# Side-chain replacements in a minibinder against flavodoxin

Flavodoxin target: MGKALIVYFSRKGENYWNGSMKNLEKGNTEIVAEMIAELTGGELFEVKRITDYAAEYRKCVEEAKEEFQTGVRPEIKTFKESIDDYDTVFVGFPNWCGTMPMVMFTFLEHYDWSGKRIFPFCTNEGSGMGRSEDDLKKSCPGATIGKGLSIHGAEAAQSRDKVEDWVKNTRQ

Starting binder: MTLKEFLVEYYGAEEETAEKLARAYERVAEEEGLDVDDVDDSSESRDLVNYLMRQYFLRYDDELVELFFN

All structures and binding effects described here were computed, and only experiments could confirm them.

## Step 1: E14Y + N50H + E66Q

E14Y + N50H + E66Q was expected to reduce affinity, so the starting binder remained the baseline. In a binder loop, Tyr14 kept the backbone hydrogen bond to target Gly126 but traded a hydrogen bond with His152 for one with Glu155. His50 in helix 3 added contact with target Phe68, and Gln66 still lay against target Tyr16. Elsewhere, binder Tyr60 lost its backbone hydrogen bond to target Lys65. No single cause stood out.

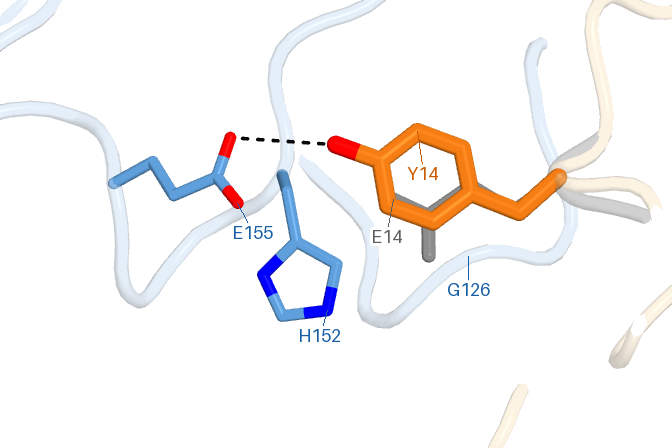
E14Y, with the old side chain in gray, the new one in orange, and target Gly126, His152 and Glu155 in blue. Here and below, any dashes link polar atoms that lie close in one sampled model; the description keeps to bonds found in a majority of the models.

## Step 2: Y11R + R46Y + E66Y

With Y11R + R46Y + E66Y, expected affinity was essentially unchanged, and the baseline stayed. Arg11 in helix 1 preserved the tyrosine's contacts and added a hydrogen bond to the backbone of target Gly130. In helix 3, Tyr46 replaced a salt bridge to target Asp134 with simple packing, while Tyr66 still touched target Tyr16. The gain and loss may have offset each other.

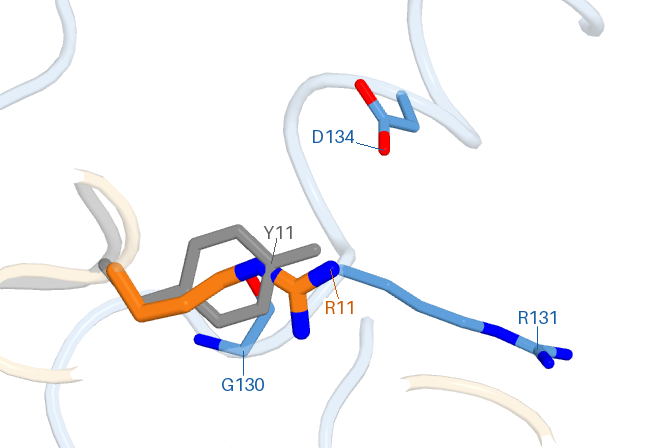
Y11R beside target Gly130, Arg131 and Asp134.

## Step 3: Y11F + A13L + L67A

Y11F + A13L + L67A was expected to reduce affinity sharply and was discarded. Binder Phe11 and Ala67 retained their backbone hydrogen bonds, and Leu13 touched target Ser127 as the loop's alanine had. However, binder Leu21 lost contact with Ser127, and Glu14 lost its hydrogen bond to target His152. The larger leucine may have crowded this patch, though its effect was not isolated.

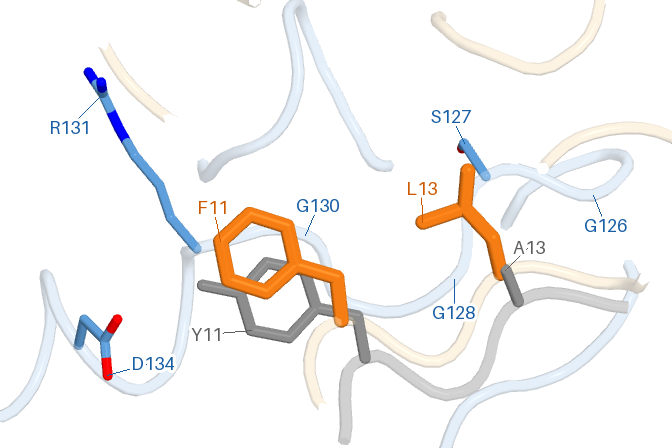
Y11F and A13L near target Gly126, Ser127, Gly128, Gly130 and Arg131.

## Step 4: R54F + V65D

R54F + V65D was expected to enhance affinity and became the baseline. Arg54 in helix 3 had hydrogen-bonded to the backbone of target Phe68 and Gln69, whereas Phe54 rested against those residues. In the binder's C-terminal loop, Val65 had touched target Val61. Asp65 instead formed salt bridges with target Arg58 and Lys65, plus a backbone hydrogen bond to Tyr57. An aromatic ring beside another ring and an acid beside basic residues were both plausible sources of the gain.

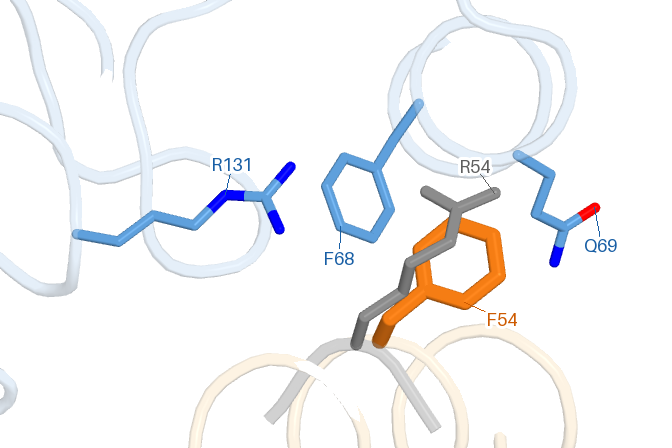
R54F with target Phe68, Gln69 and Arg131.

## Step 5: E16G + D41N + Y60G

Expected affinity rose with E16G + D41N + Y60G, and all three were carried forward. Binder positions 16 (helix 2) and 41 (a loop) had no lasting target contact before or after. Loop residue Gly60 gave up the tyrosine's backbone hydrogen bond to target Lys65 and only grazed the surface.

Elsewhere, binder Asn50 gained hydrogen bonds to target Arg131 and Asp134, and Met53 reached target Gly130, although binder Tyr11, Ala13 and Phe54 lost some packing. Glycine's backbone freedom may have let helix 3 settle differently.

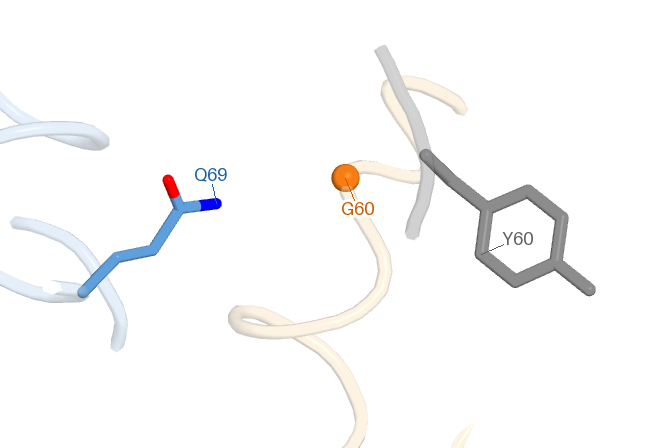
Y60G near target Gln69.

## Step 6: F57L + D65A + E66R

F57L + D65A + E66R was expected to reduce affinity greatly and was not kept. In helix 3, Leu57 still touched target Cys97 but packed against Lys65 in place of Phe68. Binder Ala65 lost both the salt bridge to target Lys65 and the hydrogen bond to Tyr57, while Arg66 stayed against target Tyr16. Binder Asn50 also lost its hydrogen bonds. Removing negative charge near a basic patch probably contributed, as may the loss of the aromatic ring.

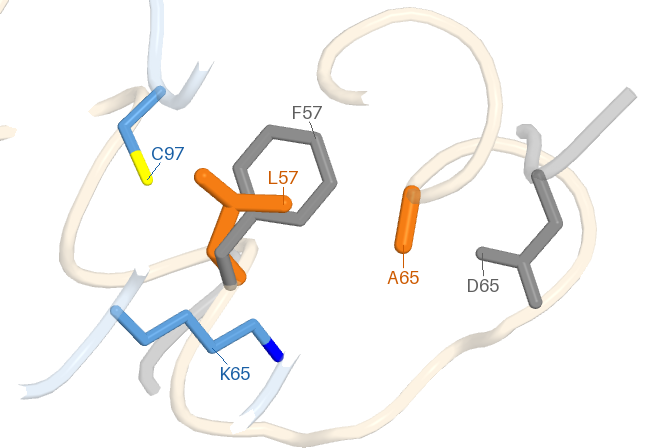
F57L and D65A beside target Lys65 and Cys97, with the old binder laid onto the new pose.

## Step 7: E14Q + R46K + F54W

The replacements E14Q + R46K + F54W were expected to reduce affinity, leaving the baseline in place. Binder Gln14 still lay against target His152 but no longer hydrogen-bonded to it. Lys46 preserved the salt bridge to target Asp134, and the larger Trp54 found no partner beyond target Phe68. Since binder Asn50 also lost its backbone hydrogen bond to target Arg131, poorer hydrogen bonding was a possible explanation.

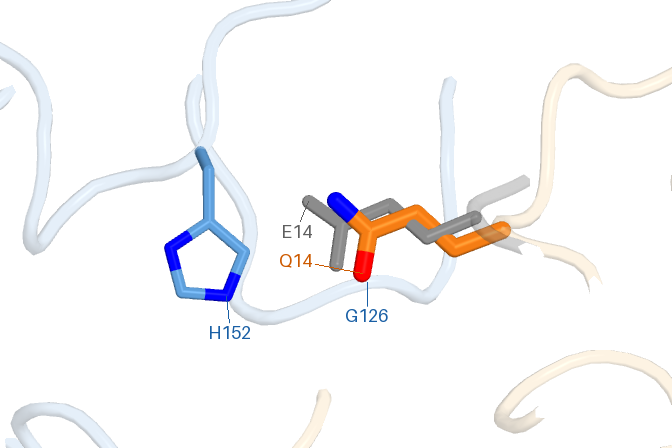
E14Q with target Gly126 and His152.

## Step 8: A13V + L67M + F69R

A13V + L67M + F69R lowered expected affinity and was set aside. Near the binder's C-terminus, Phe69 had occupied a largely hydrophobic pocket of target Tyr57, Val61, Ala64, Lys65, Trp96 and Cys97. Arg69 kept the backbone hydrogen bond to target Asn95 but no longer reached Ala64, Lys65 or Cys97. A flexible, charged side chain probably suited that pocket less well. Binder Val13 touched target Ser127, and Met67 preserved the leucine's backbone bonds.

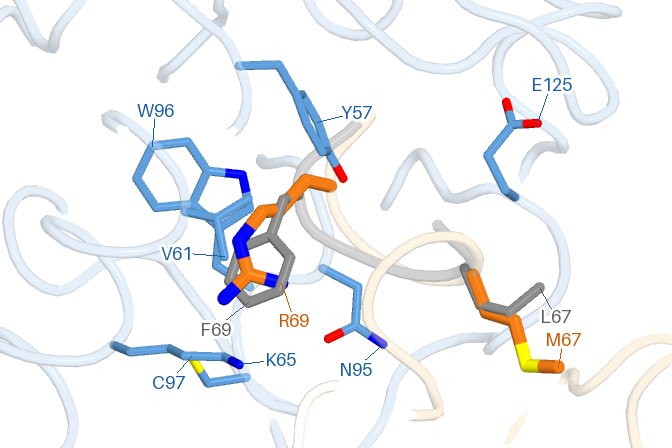
F69R and L67M among target Tyr57, Val61, Lys65, Asn95, Trp96, Cys97 and Glu125.

## Step 9: A13L + N50Y

A13L + N50Y was expected to reduce affinity substantially, so neither was adopted. Binder Tyr50 stayed against target Arg131 but lacked the asparagine's hydrogen bonds to Arg131 and Asp134. Leu13 touched target Ser127, while binder Leu21 lost that contact and Glu14 came away from target Gly126. This echoed step 3 and again suggested crowding at position 13. A new salt bridge between binder Asp47 and target Arg131 evidently did not compensate.

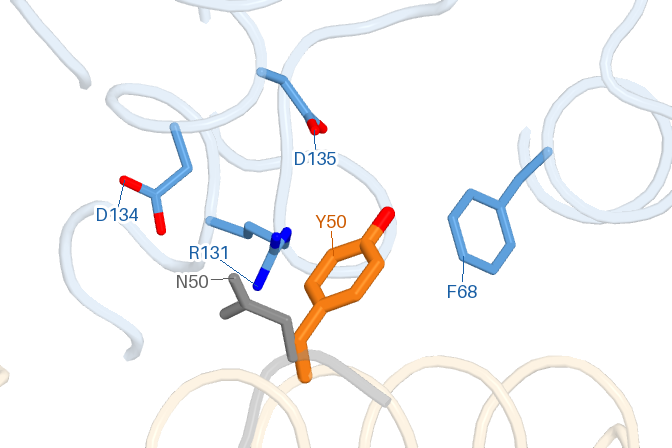
N50Y near target Phe68, Arg131, Asp134 and Asp135.

## Step 10: F54L + D65E

For F54L + D65E, expected affinity fell and the baseline held. Binder Leu54 still contacted target Phe68. Glu65 formed salt bridges with target Arg58 and Lys65 but lost the backbone hydrogen bond to Tyr57, and backbone bonds from binder Asn50, Asp61 and Leu67 were lost too. The longer acid may have displaced the loop, or leucine may have packed less well than phenylalanine.

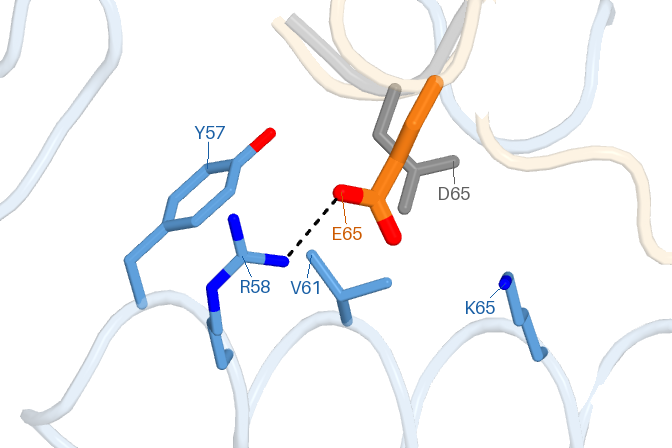
D65E with target Tyr57, Arg58, Val61 and Lys65.

## Step 11: R46Q + F69K

R46Q + F69K was expected to reduce affinity severely and was dropped. The binder's neutral Gln46 could not maintain the salt bridge to target Asp134. Lys69 left the hydrophobic pocket and the bond to target Asn95, instead touching Glu125 and hydrogen-bonding to the backbone of Tyr16. The binder also shifted on the target, consistent with losing anchors in separate parts of the interface.

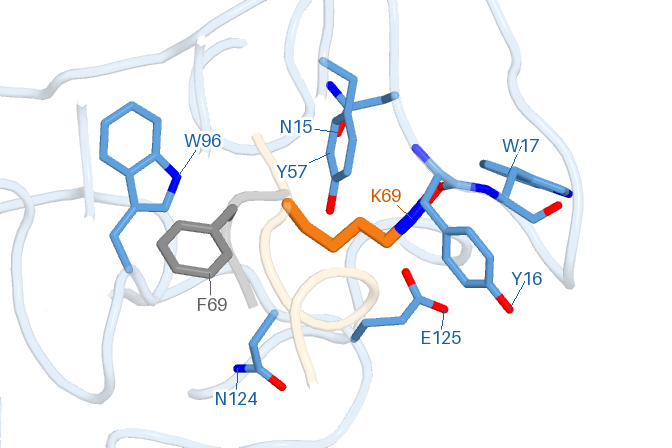
F69K with target Asn15, Tyr16, Tyr57, Trp96 and Glu125.

## Step 12: E14D + N50Y + F54R

Together, E14D + N50Y + F54R were expected to reduce affinity, and none was retained. The shorter binder Asp14 kept its hydrogen bonds but stopped packing against target His152. Tyr50 gained contact with target Phe68 at the cost of the asparagine's hydrogen bonds. Arg54 restored the original bonds to the backbone of target Phe68 and Gln69, while binder Leu67 lost its backbone bond to target Glu125. The contributions could not be separated.

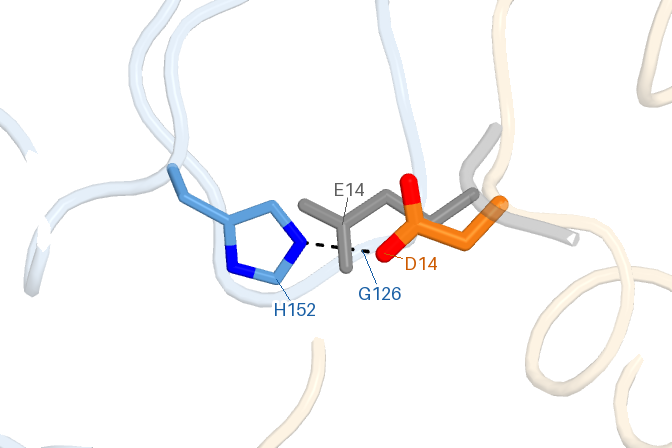
E14D beside target Gly126 and His152.

## Step 13: E9Y + T17Q + L67H

E9Y + T17Q + L67H was expected to leave affinity about level, so the baseline remained. Position 9 in helix 1 made no persistent target contact with either side chain. Gln17 in helix 2 touched target Gly126 as threonine had. Binder His67 kept the backbone bonds to target Glu125 and Ser127 and added a hydrogen bond to the Glu125 backbone, without evident net benefit.

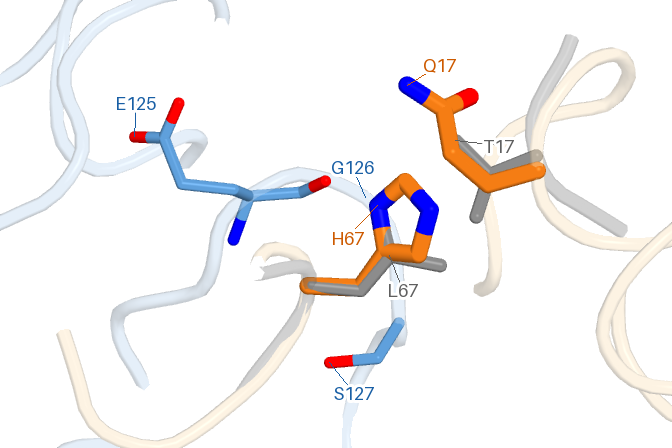
L67H and T17Q along target Glu125, Gly126 and Ser127.

## Step 14: E9N + A13Y + D62A

E9N + A13Y + D62A brought a large drop in expected affinity and was rejected. Binder Asn9 stayed off the interface, and loop position 62 only brushed target Lys65 before and after. Tyr13 packed against target Ser127 and Gly130, but binder Leu21 again lost Ser127, and Asn50 lost its hydrogen bonds. Bulk at position 13 was the likeliest cause, given steps 3 and 9.

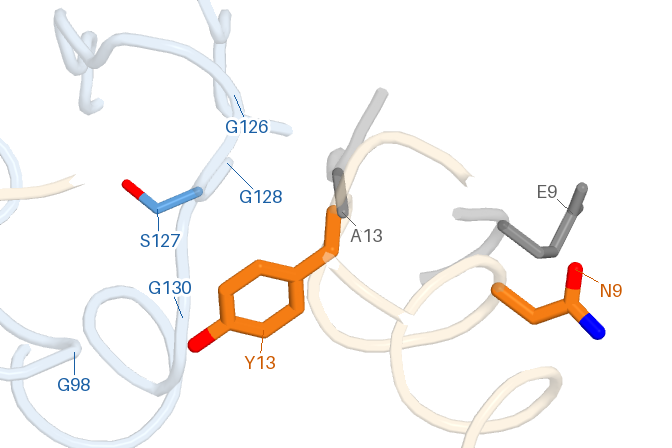
A13Y and E9N, shown with target Gly98, Gly126, Ser127, Gly128 and Gly130.

## Step 15: G12Q + T17V + L67Y

G12Q + T17V + L67Y was expected to enhance affinity and entered the baseline. Binder Gly12 had only skimmed the target from its loop. Gln12 lay against target Met129 and Ser150 and hydrogen-bonded to the backbone of Gly148 and Ser150. Val17 kept the contact with target Gly126, while Tyr67 retained its backbone bonds and added packing against target Glu125. Glutamine's reach and amide group plausibly suited the exposed backbone, but the credit belonged to the combination.

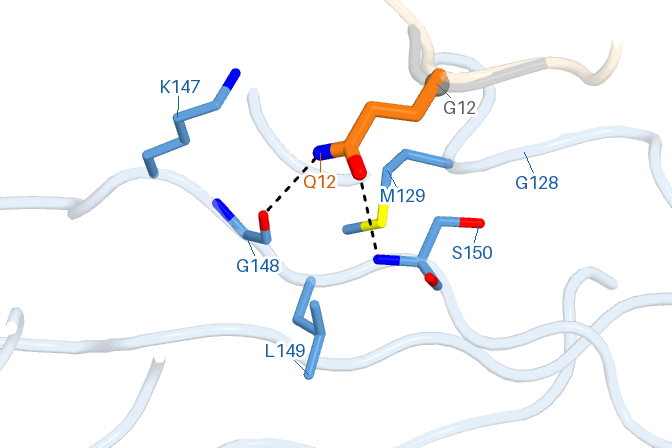
G12Q with target Gly128, Met129, Lys147, Gly148, Leu149 and Ser150.

## Step 16: Y10I + N50Y + E66H

Y10I + N50Y + E66H was expected to reduce affinity and was not carried forward. Position 10 in helix 1 remained only marginally in contact with target Glu133, and binder His66 still touched target Tyr16. Tyr50 once more exchanged hydrogen bonds for packing, while binder Met53 lost target Gly130 and Asp61 lost its backbone bond to target Lys65. Losing Asn50 seemed the most likely reason.

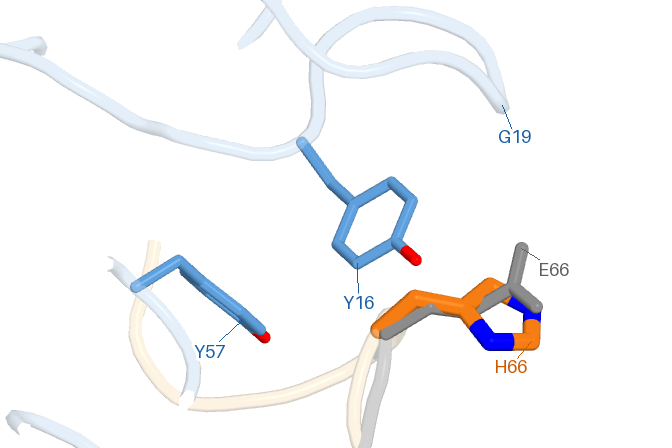
E66H near target Tyr16, Gly19 and Tyr57.

## What the predictions favored

The best design came from step 15 and was expected to bind far more strongly than the start. It carried G12Q + E16G + T17V + D41N + R54F + Y60G + V65D + L67Y.

Final binder: MTLKEFLVEYYQAEEGVAEKLARAYERVAEEEGLDVDDVDNSSESRDLVNYLMFQYFLRGDDELDEYFFN

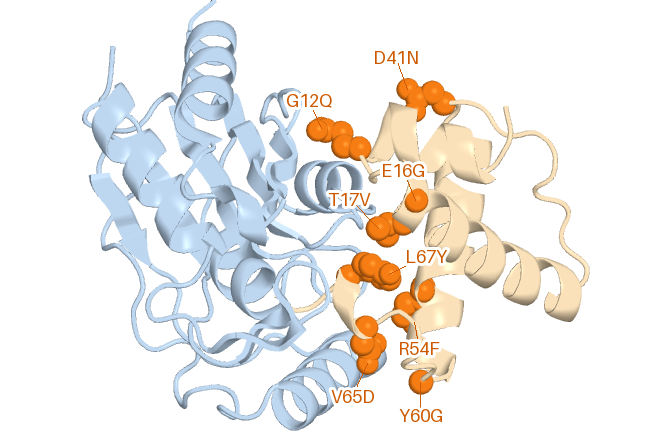
The final complex, with flavodoxin in pale blue, the binder in pale orange, and side chains that differ from the start as orange spheres.

Because replacements always came in groups, preferences at single positions remained inferences. In the binder's C-terminal loop, the predictions favored aromatic Phe69 in the hydrophobic pocket and a short acid, Asp65, beside target Lys65. Position 67 bonded mainly through its backbone and accommodated leucine, histidine or tyrosine.

Along helix 3, they favored Phe54 and Phe57 against target Phe68, and a compact polar Asn50 at target Arg131 and Asp134. Arg46 supplied a salt bridge to Asp134, although one combination lost it without net cost. Nearer the binder's N-terminus, they favored Gln12 reaching the target backbone, a small Ala13, and Glu14 engaging target Gly126 and His152.

The changes to avoid were larger side chains at binder position 13, aromatic rings at 50, positive charge at 69, and removing or lengthening the acid at 65. Every combination containing one of these was expected to reduce affinity, even when it created new contacts.